The target is a DUF1508 domain-containing protein from Eubacterium, or possibly one domain of it. Its site combines an acidic loop with an adjoining helical face, and the binder is an antibody Fv.

Target sequence: MGYYFVIQKENRKFFFKLIPGNNGSQEIGASIGYDNYCDCKKALEYFKEYVASRKINQNNLCNTKIENIDGKYIFKYFDQEENLLFQRRKLYGKKIYCKDAIDRIYENINAEIRT

Starting design: VH: EVQLVQSGPELKKPGASVKVSCKASGYTFTNYKMNWVRQAPGQGLEWMGWIKADTGETTYADDFKGRFVFSLDTSVSTAYLQISSLKAEDTAVYYCERLSFGNNWGQGTLVTVSS VL: DIQVTQSPSSLSASVGDRVTITCITSTDVDGFFNWYQQKPGKVPKLLISGASFLQPGVPSRFSGSGSGTDFTLTISSLQPEDVATYYCLQSHNGRRTFGQGTKVEIK

Computed backbone of the complex, before any changes:
Amino acid sequence: MGYYFVIQKENRKFFFKLIPGNNGSQEIGASIGYDNYCDCKKALEYFKEYVASRKINQNNLCNTKIENIDGKYIFKYFDQEENLLFQRRKLYGKKIYCKDAIDRIYENINAEIRT
Amino acid sequence: EVQLVQSGPELKKPGASVKVSCKASGYTFTNYKMNWVRQAPGQGLEWMGWIKADTGETTYADDFKGRFVFSLDTSVSTAYLQISSLKAEDTAVYYCERLSFGNNWGQGTLVTVSS
Amino acid sequence: DIQVTQSPSSLSASVGDRVTITCITSTDVDGFFNWYQQKPGKVPKLLISGASFLQPGVPSRFSGSGSGTDFTLTISSLQPEDVATYYCLQSHNGRRTFGQGTKVEIK
């Protein structure tokens, strides 16, 4: 199954998302909202570069955290000024599912961008 | 093509007030913090604090609590620094600054306070 | 607040020399550490973010290293256009502290 990135409009904002294959457009994660497509596209390219480079240079270029929300879990990716970039929007029941998802995002960071 | 354009130089007397503007373009203004940085003539850089463009939440460095107030007008993507009860030692260049996918500085606003 | 001590305050070196600037923080900053260059009359320019990530368009003679509390900017072969004041910055936990600056000159 092929992972891919896509930019989708929701209401008046654009979001980039990582989709884990062809089975119904379930996102593994989504960005914050951007005012226009070009801003969102630049953010997606930045996100891909920073996640791809983190292991070689420093683990802290793209800060990743797992948050507990009433006994359930999401992951979040932050930039160097702790602005939110990308997150899981649906809760996982166990922390390990967030860890597994973070690994899959890293493994598939070079996924194609579908239009 | 991110730009931070600041208002022009100000000449003020002690005890007056000044309001410096920083108009942002080329990015989603509400997704980021806006930092303010002071540089007195011939001196180093001093971080003054930041304001979150989405919520208006502020943080001030200890030396800048009191007479220094950050504000926003999100309808025109503009951040403001107001300095009340101006003193001669407030003479400096004031920068707005954003860090995210790149680093962007306003051109600086010279505020001169003299009798 | 996290203290940052930058050294030296100034240095003078010949073209081609290796130049090293050091910053020490009072506590671990988790790699939230940047280096800036400021030429006279210009706005600061980000050289390195995340302690060691070289910004696009910055010459490869610039490098950053360090972790925890000890951070170093290195210019492997000083060039005439590198005359500037250099600042480090810690940005841990949403608060920033600049180093005092290092003025670099050519002999």
């Amino acid at each position: 199954m092929g992972y891919y990135f896509v930019i989708q409009k929701e209401n008046r904002k654009f979001f980039f998302k990582l989709i884990p294959g062809n089975n119904g457009s379930q996102e593994i994660g989504a960005s914050i909202g951007y005012d226009n497509y070009c801003d969102c596209k630049k953010a997606l390219e930045y996100f891909k570069e920073y996640v791809a480079s983190r292991k070689i240079n420093q683990n802290n270029l793209c800060n990743t955290k797992i948050e507990n929300i009433d006994g359930k879990y999401i992951f979040k990716y932050f930039d160097q000024e702790e602005n939110l970039l990308f997150q899981r929007r649906k809760l996982y029941g166990k922390k390990i599912y967030c860890k597994d998802a973070i690994d899959r995002i890293y493994e598939n960071i070079n996924a194609e961008i579908r239009t | 093509e991110v730009q931070l354009v600041q208002s022009g130089p100000e000449l003020k007397k002690p005890g007056a007030s000044v309001k410096v503007s920083c108009k942002a373009s080329g990015y989603t203004f509400t997704n980021y913090k806006m930092n303010w940085v002071r540089q007195a003539p011939g001196q180093g850089l001093e971080w003054m604090g930041w304001i979150k463009a989405d919520t208006g939440e502020t943080t001030y460095a200890d030396d800048f609590k009191g007479r220094f107030v950050f504000s926003l007008d999100t309808s025109v993507s503009t951040a403001y620094l107001q300095i009340s009860s101006l003193k001669a030692e407030d003479t400096a260049v004031y920068y707005c600054e954003r860090l995210s996918f790149g680093n962007n500085w306003g051109q600086g606003t010279l505020v001169t306070v003299s009798s | 607040d996290i203290q940052v001590t930058q050294s030296p305050s100034s240095l003078s070196a010949s073209v081609g020399d290796r130049v090293t600037i050091t910053c020490i923080t009072s506590t671990d900053v988790d790699g939230f550490f940047n280096w800036y260059q400021q030429k006279p009359g210009k706005v600061p320019k980000l050289l390195i973010s995340g302690a060691s990530f070289l910004q696009p368009g910055v010459p490869s003679r610039f490098s950053g290293s360090g972790s925890g509390t000890d951070f170093t900017l290195t210019i492997s072969s000083l060039q005439p256009e590198d005359v500037a004041t250099y600042y480090c910055l810690q940005s841990h936990n949403g608060r920033r502290t600049f180093g005092q600056g290092t003025k670099v000159e050519i002999k």

Numbering is sequential along each chain and follows no antibody convention. All structures and outcomes here come from computer prediction, not experiment.

In the starting design, target Glu81 lies among heavy-chain Lys33, Asn35 and Leu99 and light-chain Arg96. Heavy-chain Phe101 rests on target Ala43, Tyr46 and Leu85, while heavy-chain Thr28 meets target Tyr34, Asp35 and Asp39. This is the first working design, and each trial is compared with the working design from which it is made.

## Trial 1: heavy-chain Y27E, light-chain G31S

Heavy-chain Tyr27 in CDR-H1 grazes target Asp39, and light-chain Gly31 in CDR-L1 has no consistent contact. Together, the replacements are strongly disfavored by the calculation, which finds no reliable binding arrangement. Glutamate may be repelled by the nearby aspartate, or serine may restrict a backbone that needs glycine's freedom.

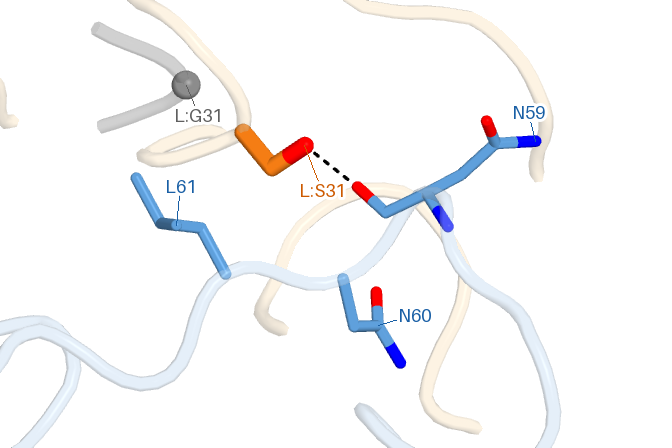
Light-chain G31S near target Asn59, Asn60 and Leu61, with the old side chain gray, the new one orange and target residues blue. These views use one predicted model apiece and draw its polar contacts as dashes; some don't hold up in repeat predictions, and the text doesn't count them.

## Trial 2: heavy-chain T28Y and S100I

Heavy-chain Thr28 lies against target Tyr34 and Asp35 and hydrogen-bonds to Asp39 and the Asp35 backbone. Ser100 in CDR-H3 hydrogen-bonds to target Asp79. The calculation strongly disfavors this pair and cannot place the Fv with confidence. Both replacements exchange a small hydroxyl-bearing side chain for a bulkier one, which probably fits poorly beside the aspartates.

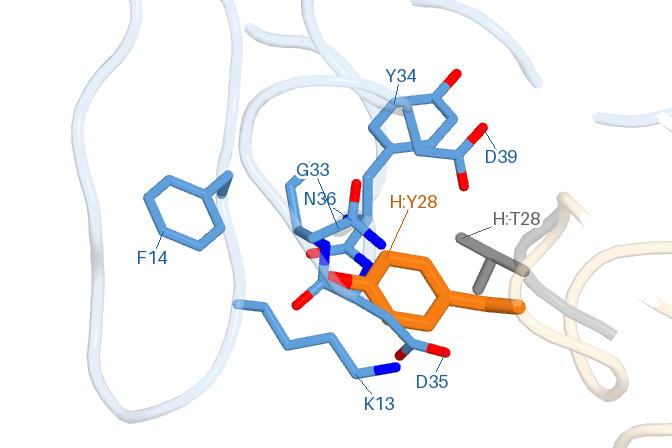
Heavy-chain T28Y, laid onto the earlier pose, with target Lys13, Tyr34, Asp35 and Asp39.

## Trial 3: heavy-chain L99F, light-chain D30E

The backbone of heavy-chain Leu99 hydrogen-bonds to target Glu81, while light-chain Asp30 only brushes target Asn60. The variant is strongly disfavored, and its position on the target is uncertain. A rigid phenyl ring might crowd the Glu81 loop, although the longer light-chain acid could also contribute.

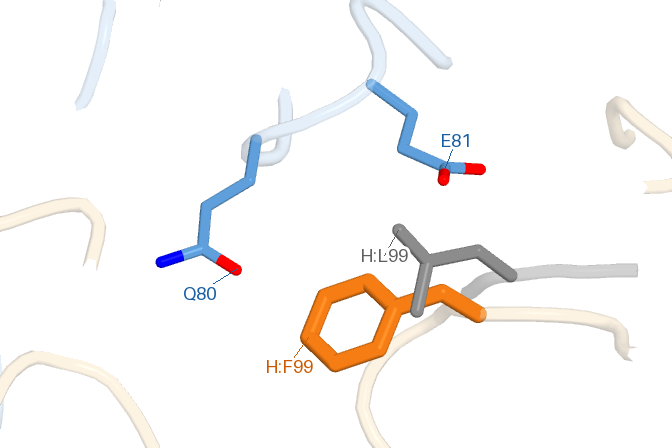
Heavy-chain L99F beside target Gln80 and Glu81.

## Trial 4: heavy-chain K33H, light-chain N93Y

Heavy-chain Lys33 lies along target Glu81 and hydrogen-bonds to its backbone. Light-chain Asn93 in CDR-L3 makes marginal contact with target Glu82. These replacements are heavily disfavored by the calculation, and no dependable complex emerges. Histidine is shorter than lysine and mostly neutral, so it may serve this acidic loop less well, but the tyrosine's effect cannot be separated.

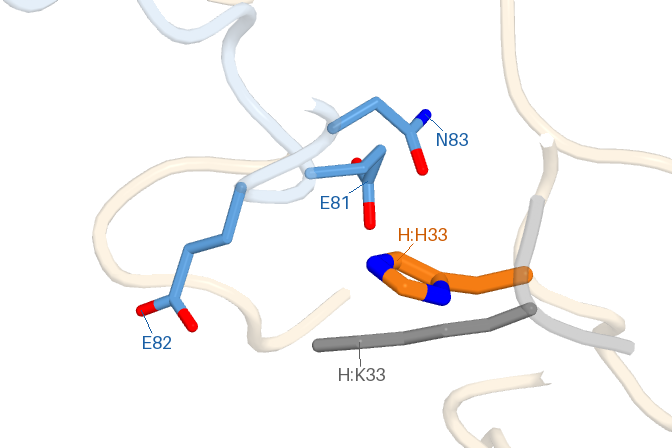
Heavy-chain K33H with target Glu81, Glu82 and Asn83.

## Trial 5: light-chain G94N and R96P

In CDR-L3, the backbone of light-chain Gly94 hydrogen-bonds to target Glu82, and Arg96 forms a salt bridge with target Glu81. The calculation strongly disfavors the variant, leaving its placement unresolved. Proline cannot make the salt bridge, and either replacement could reshape the loop facing the glutamates.

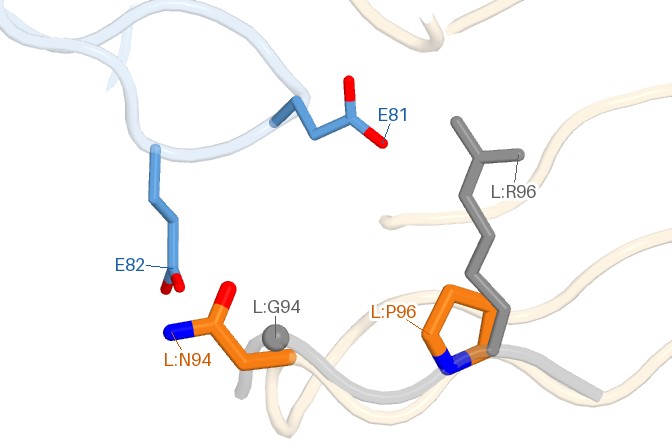
Light-chain G94N and R96P, laid onto the earlier pose, with target Glu81 and Glu82.

## Trial 6: light-chain S52E

Light-chain Ser52 in CDR-L2 lightly touches target Asn57. Its replacement is neither favored nor disfavored and is not carried forward. Glu52 finds no lasting partner, and neighboring Phe53 loses its packing on target Leu61. The position probably lies far enough toward the edge to tolerate a charge.

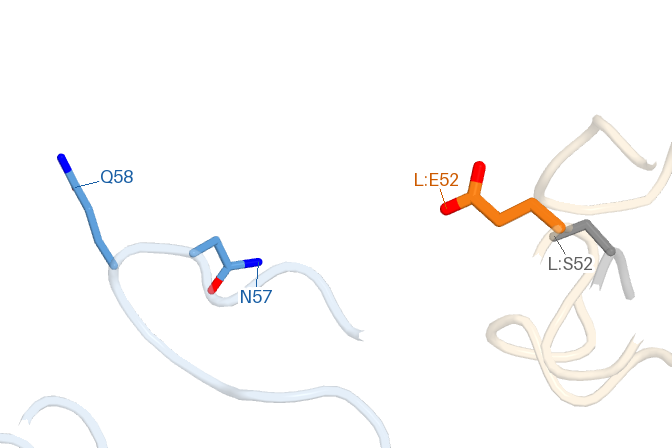
Light-chain S52E near target Asn57 and Gln58.

## Trial 7: light-chain S91H

Light-chain Ser91 in CDR-L3 just reaches target Gln80. The replacement is favored by the calculation and enters the working design.

His91 packs against Gln80 and hydrogen-bonds to its backbone, and the backbone of heavy-chain Ser100 also gains a bond to Gln80. Light-chain Phe32 and Phe53 lose their packing on target Gln80 and Leu61, respectively. The imidazole likely helps by filling space that serine leaves open while remaining polar enough to bond with the loop.

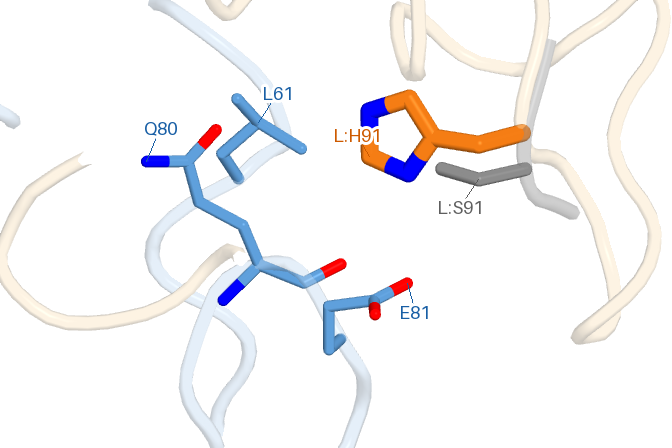
Light-chain S91H with target Leu61, Gln80 and Glu81.

## Trial 8: heavy-chain G102S, light-chain D30P

Neither heavy-chain Gly102 in CDR-H3 nor light-chain Asp30 holds a consistent target contact in the working design. The calculation favors the pair, and both replacements are carried forward.

Ser102 stays clear of the target and Pro30 only grazes target Asn60, but the Fv shifts. In the heavy chain, the backbones of Tyr27 and Leu99 gain hydrogen bonds to target Asp35 and Asn83, respectively, and Phe101 extends its packing to target Lys42. Thr28 releases target Tyr34 and Asp35. The benefit may be indirect, through stiffer loops or less negative charge near an acidic site, and cannot be assigned to either replacement alone.

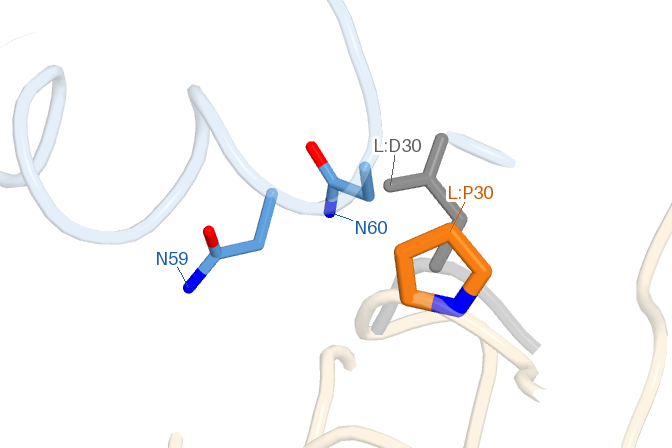
Light-chain D30P near target Asn59 and Asn60, with the old binder laid onto the new pose.

## Trial 9: heavy-chain G26A

Heavy-chain Gly26 in CDR-H1 skims target Asp35 and Asp39. Alanine here is disfavored by the calculation. Its backbone hydrogen-bonds to target Asn36, but light-chain Gly50 loses a backbone bond to target Gln80. Glycine may permit a turn that suits the overall fit better.

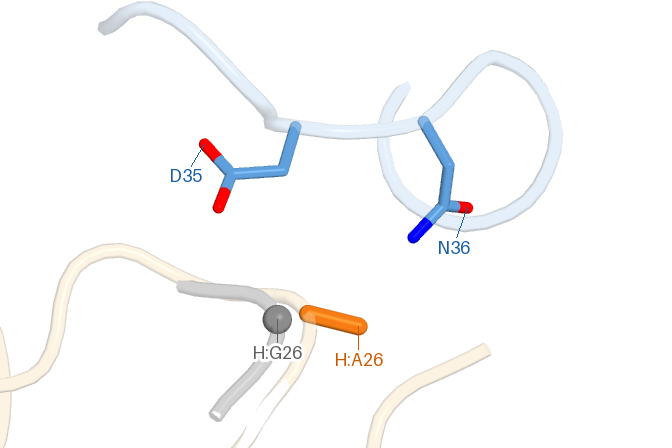
Heavy-chain G26A beside target Asp35 and Asn36.

## Trial 10: heavy-chain N31F, light-chain H91Y

Heavy-chain Asn31 is in faint contact with target Ile32 and Asn83. Light-chain His91 packs on target Gln80 and, in the working design, hydrogen-bonds to Glu81. The variant is strongly disfavored, with no trustworthy arrangement predicted. Tyrosine may be too long for the space histidine occupies, though the added phenylalanine could equally be responsible.

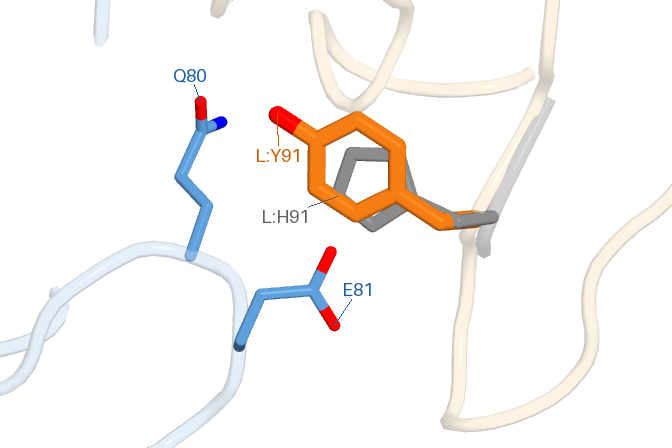
Light-chain H91Y, laid onto the earlier pose, with target Gln80 and Glu81.

## Trial 11: heavy-chain S100N and F101M

Heavy-chain Ser100 lightly contacts target Asp79, Glu81 and Asn83, while Phe101 packs against target Lys42, Ala43, Tyr46 and Leu85. The calculation heavily disfavors the two together.

Asn100 keeps the same light contacts. As the Fv moves, Met101 retains Tyr46 but otherwise turns to target Tyr50, Asp79 and Gln80, and heavy-chain Thr28 replaces Tyr27 as the partner of target Asp35. A flexible methionine probably fills the hydrophobic patch less well than a flat ring, although asparagine may share in the loss.

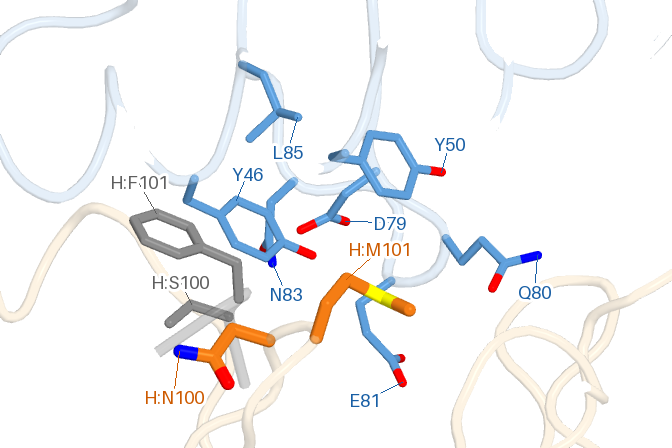
Heavy-chain F101M and S100N with target Tyr46, Tyr50, Asp79, Gln80, Glu81, Asn83 and Leu85.

## Trial 12: heavy-chain T28M, light-chain F53I

Heavy-chain Thr28 now hydrogen-bonds to target Lys13, and light-chain Phe53 rests on target Tyr50 and Ser53. This combination is strongly disfavored. In the shifted complex, Met28 merely brushes Lys13, and Ile53 keeps Ser53 but loses Tyr50. Giving up a hydroxyl and an aromatic contact plausibly loosens both edges of the interface.

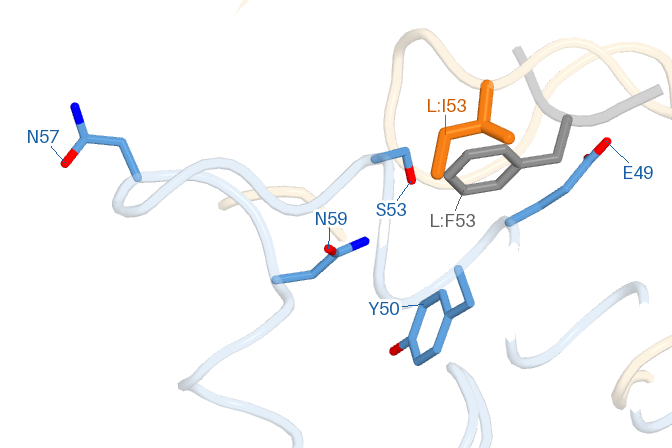
Light-chain F53I near target Glu49, Tyr50 and Ser53.

## Trial 13: heavy-chain Y27F, light-chain R96G

The backbone of heavy-chain Tyr27 bonds to target Asp35, and light-chain Arg96 pairs with target Glu81. The replacements are strongly disfavored by the calculation.

Phe27 only grazes Asp35, and Gly96 makes no lasting contact. Heavy-chain Asn31 gains packing on target Ile32, while light-chain Gly31 loses its backbone bond to target Gln80. The missing salt bridge is a likely cause, consistent with trial 5, but neither trial replaces Arg96 alone.

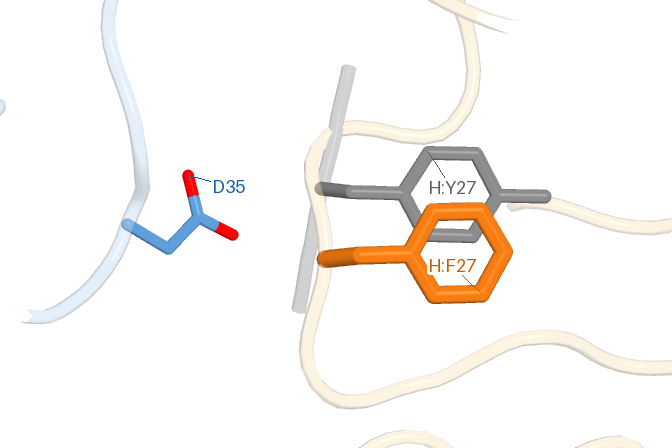
Heavy-chain Y27F beside target Asp35.

## Trial 14: heavy-chain Y32Q

Heavy-chain Tyr32 in CDR-H1 lies against target Asn83. The calculation disfavors glutamine here.

Gln32 preserves that packing and adds a hydrogen bond to the target Leu84 backbone. The Fv shifts, and heavy-chain Val2 and Gly26 gain backbone bonds to target Asp39 and Asp35, respectively. However, heavy-chain Tyr27 loses its bond to Asp35, light-chain Gly50 its bond to Gln80, and light-chain Phe53 its packing on Ser53. The tyrosine ring may hold an orientation that is worth more than the new bonds.

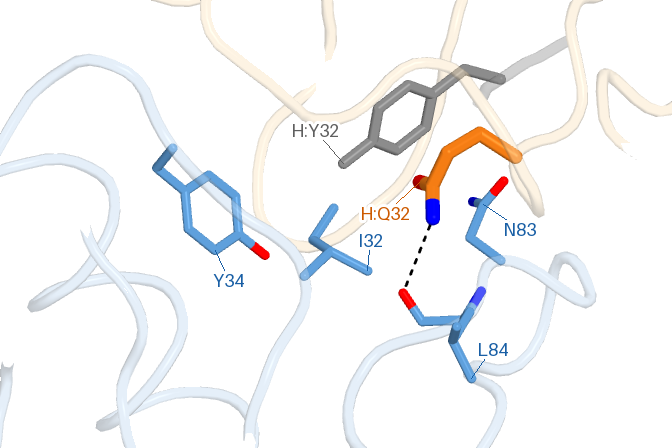
Heavy-chain Y32Q with target Ile32, Tyr34, Asn83 and Leu84.

## Trial 15: heavy-chain K33R, light-chain P30I

Heavy-chain Lys33 has only slight contact with target Glu81 and Glu82, as does light-chain Pro30 with target Asn60. The pair is heavily disfavored.

Arg33 packs on Glu81 and bonds to its backbone, and Ile30 brushes target Leu61. The Fv moves, returning heavy-chain Thr28 to target Tyr34 and Asp35 and undoing the backbone bonds gained in trial 8. Heavy-chain Phe101 also leaves target Ala43. Arginine's bulk or the loss of proline's rigidity could explain this displacement.

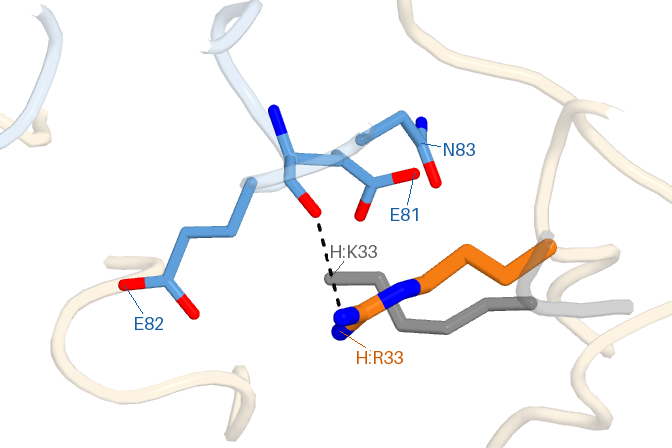
Heavy-chain K33R with target Glu81, Glu82 and Asn83.

## Trial 16: heavy-chain G26S, light-chain F32I

Heavy-chain Gly26 sits at the margin of target Asp35 and Asp39, and light-chain Phe32 packs on target Gln80. The calculation strongly disfavors this variant.

Ser26 has no consistent contact, while Ile32 still meets Gln80. With the Fv shifted, heavy-chain Asn35 bonds to target Glu81, and heavy-chain Leu99 packs on Gln80 but loses its bond to target Asn83. Light-chain Gly31 and Gly50 both lose their backbone bonds to Gln80. As in trial 9, replacing Gly26 may disturb the fit, and branched isoleucine may compound this.

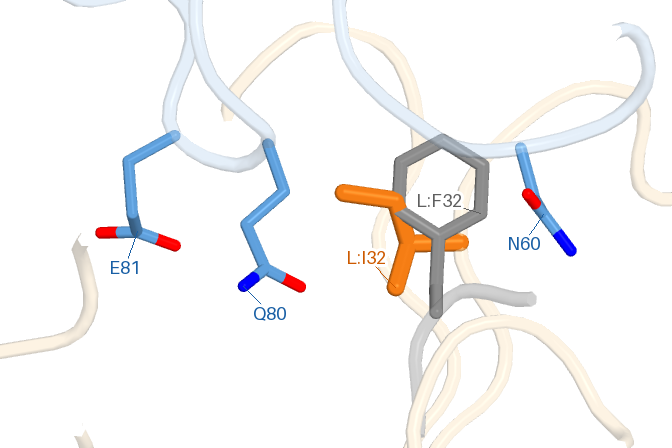
Light-chain F32I with target Asn60, Gln80 and Glu81.

## The final design and what the target prefers

The best design comes from trial 8 and carries light-chain S91H and D30P with heavy-chain G102S. It is strongly favored over the start, and its interface is predicted with confidence.

Final design: VH: EVQLVQSGPELKKPGASVKVSCKASGYTFTNYKMNWVRQAPGQGLEWMGWIKADTGETTYADDFKGRFVFSLDTSVSTAYLQISSLKAEDTAVYYCERLSFSNNWGQGTLVTVSS VL: DIQVTQSPSSLSASVGDRVTITCITSTDVPGFFNWYQQKPGKVPKLLISGASFLQPGVPSRFSGSGSGTDFTLTISSLQPEDVATYYCLQHHNGRRTFGQGTKVEIK

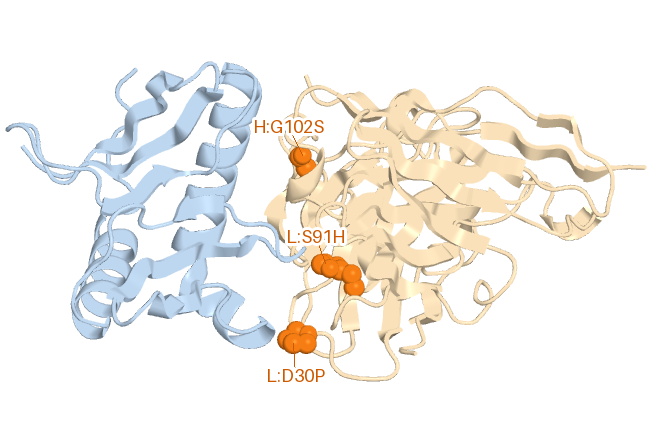
The final complex, with the target pale blue, the binder pale orange and side chains that differ from the start as orange spheres.

The predictions favor a binder that closely surrounds target Gln80 and Glu81. In the light chain, this means a compact polar ring at 91, the one improvement isolated by a single replacement, and a positive Arg96 opposite Glu81. Phe32 and the backbones of Gly31 and Gly50 complete the hold on Gln80. From the heavy chain, Leu99 packs on Glu81 and bonds to target Asn83, which also supports the ring of Tyr32.

The target's helical surface appears to prefer aromatic side chains: heavy-chain Phe101 on Lys42, Ala43, Tyr46 and nearby Leu85, and light-chain Phe53 on Tyr50 and Ser53. At the heavy-chain edge, the predictions favor keeping Gly26, the Tyr27 backbone bond to target Asp35, and a small hydroxyl at 28 for target Lys13. Light-chain Pro30 and heavy-chain Ser102 are favored as a pair, probably for indirect reasons.

The predictions argue against removing the Glu81 salt bridge, exchanging the contacting rings for non-aromatic side chains, replacing heavy-chain Lys33, or enlarging heavy-chain residues 28, 99 and 100, although most of this evidence comes from paired replacements. They also disfavor gaining a local hydrogen bond at the cost of the backbone bonds around Gln80.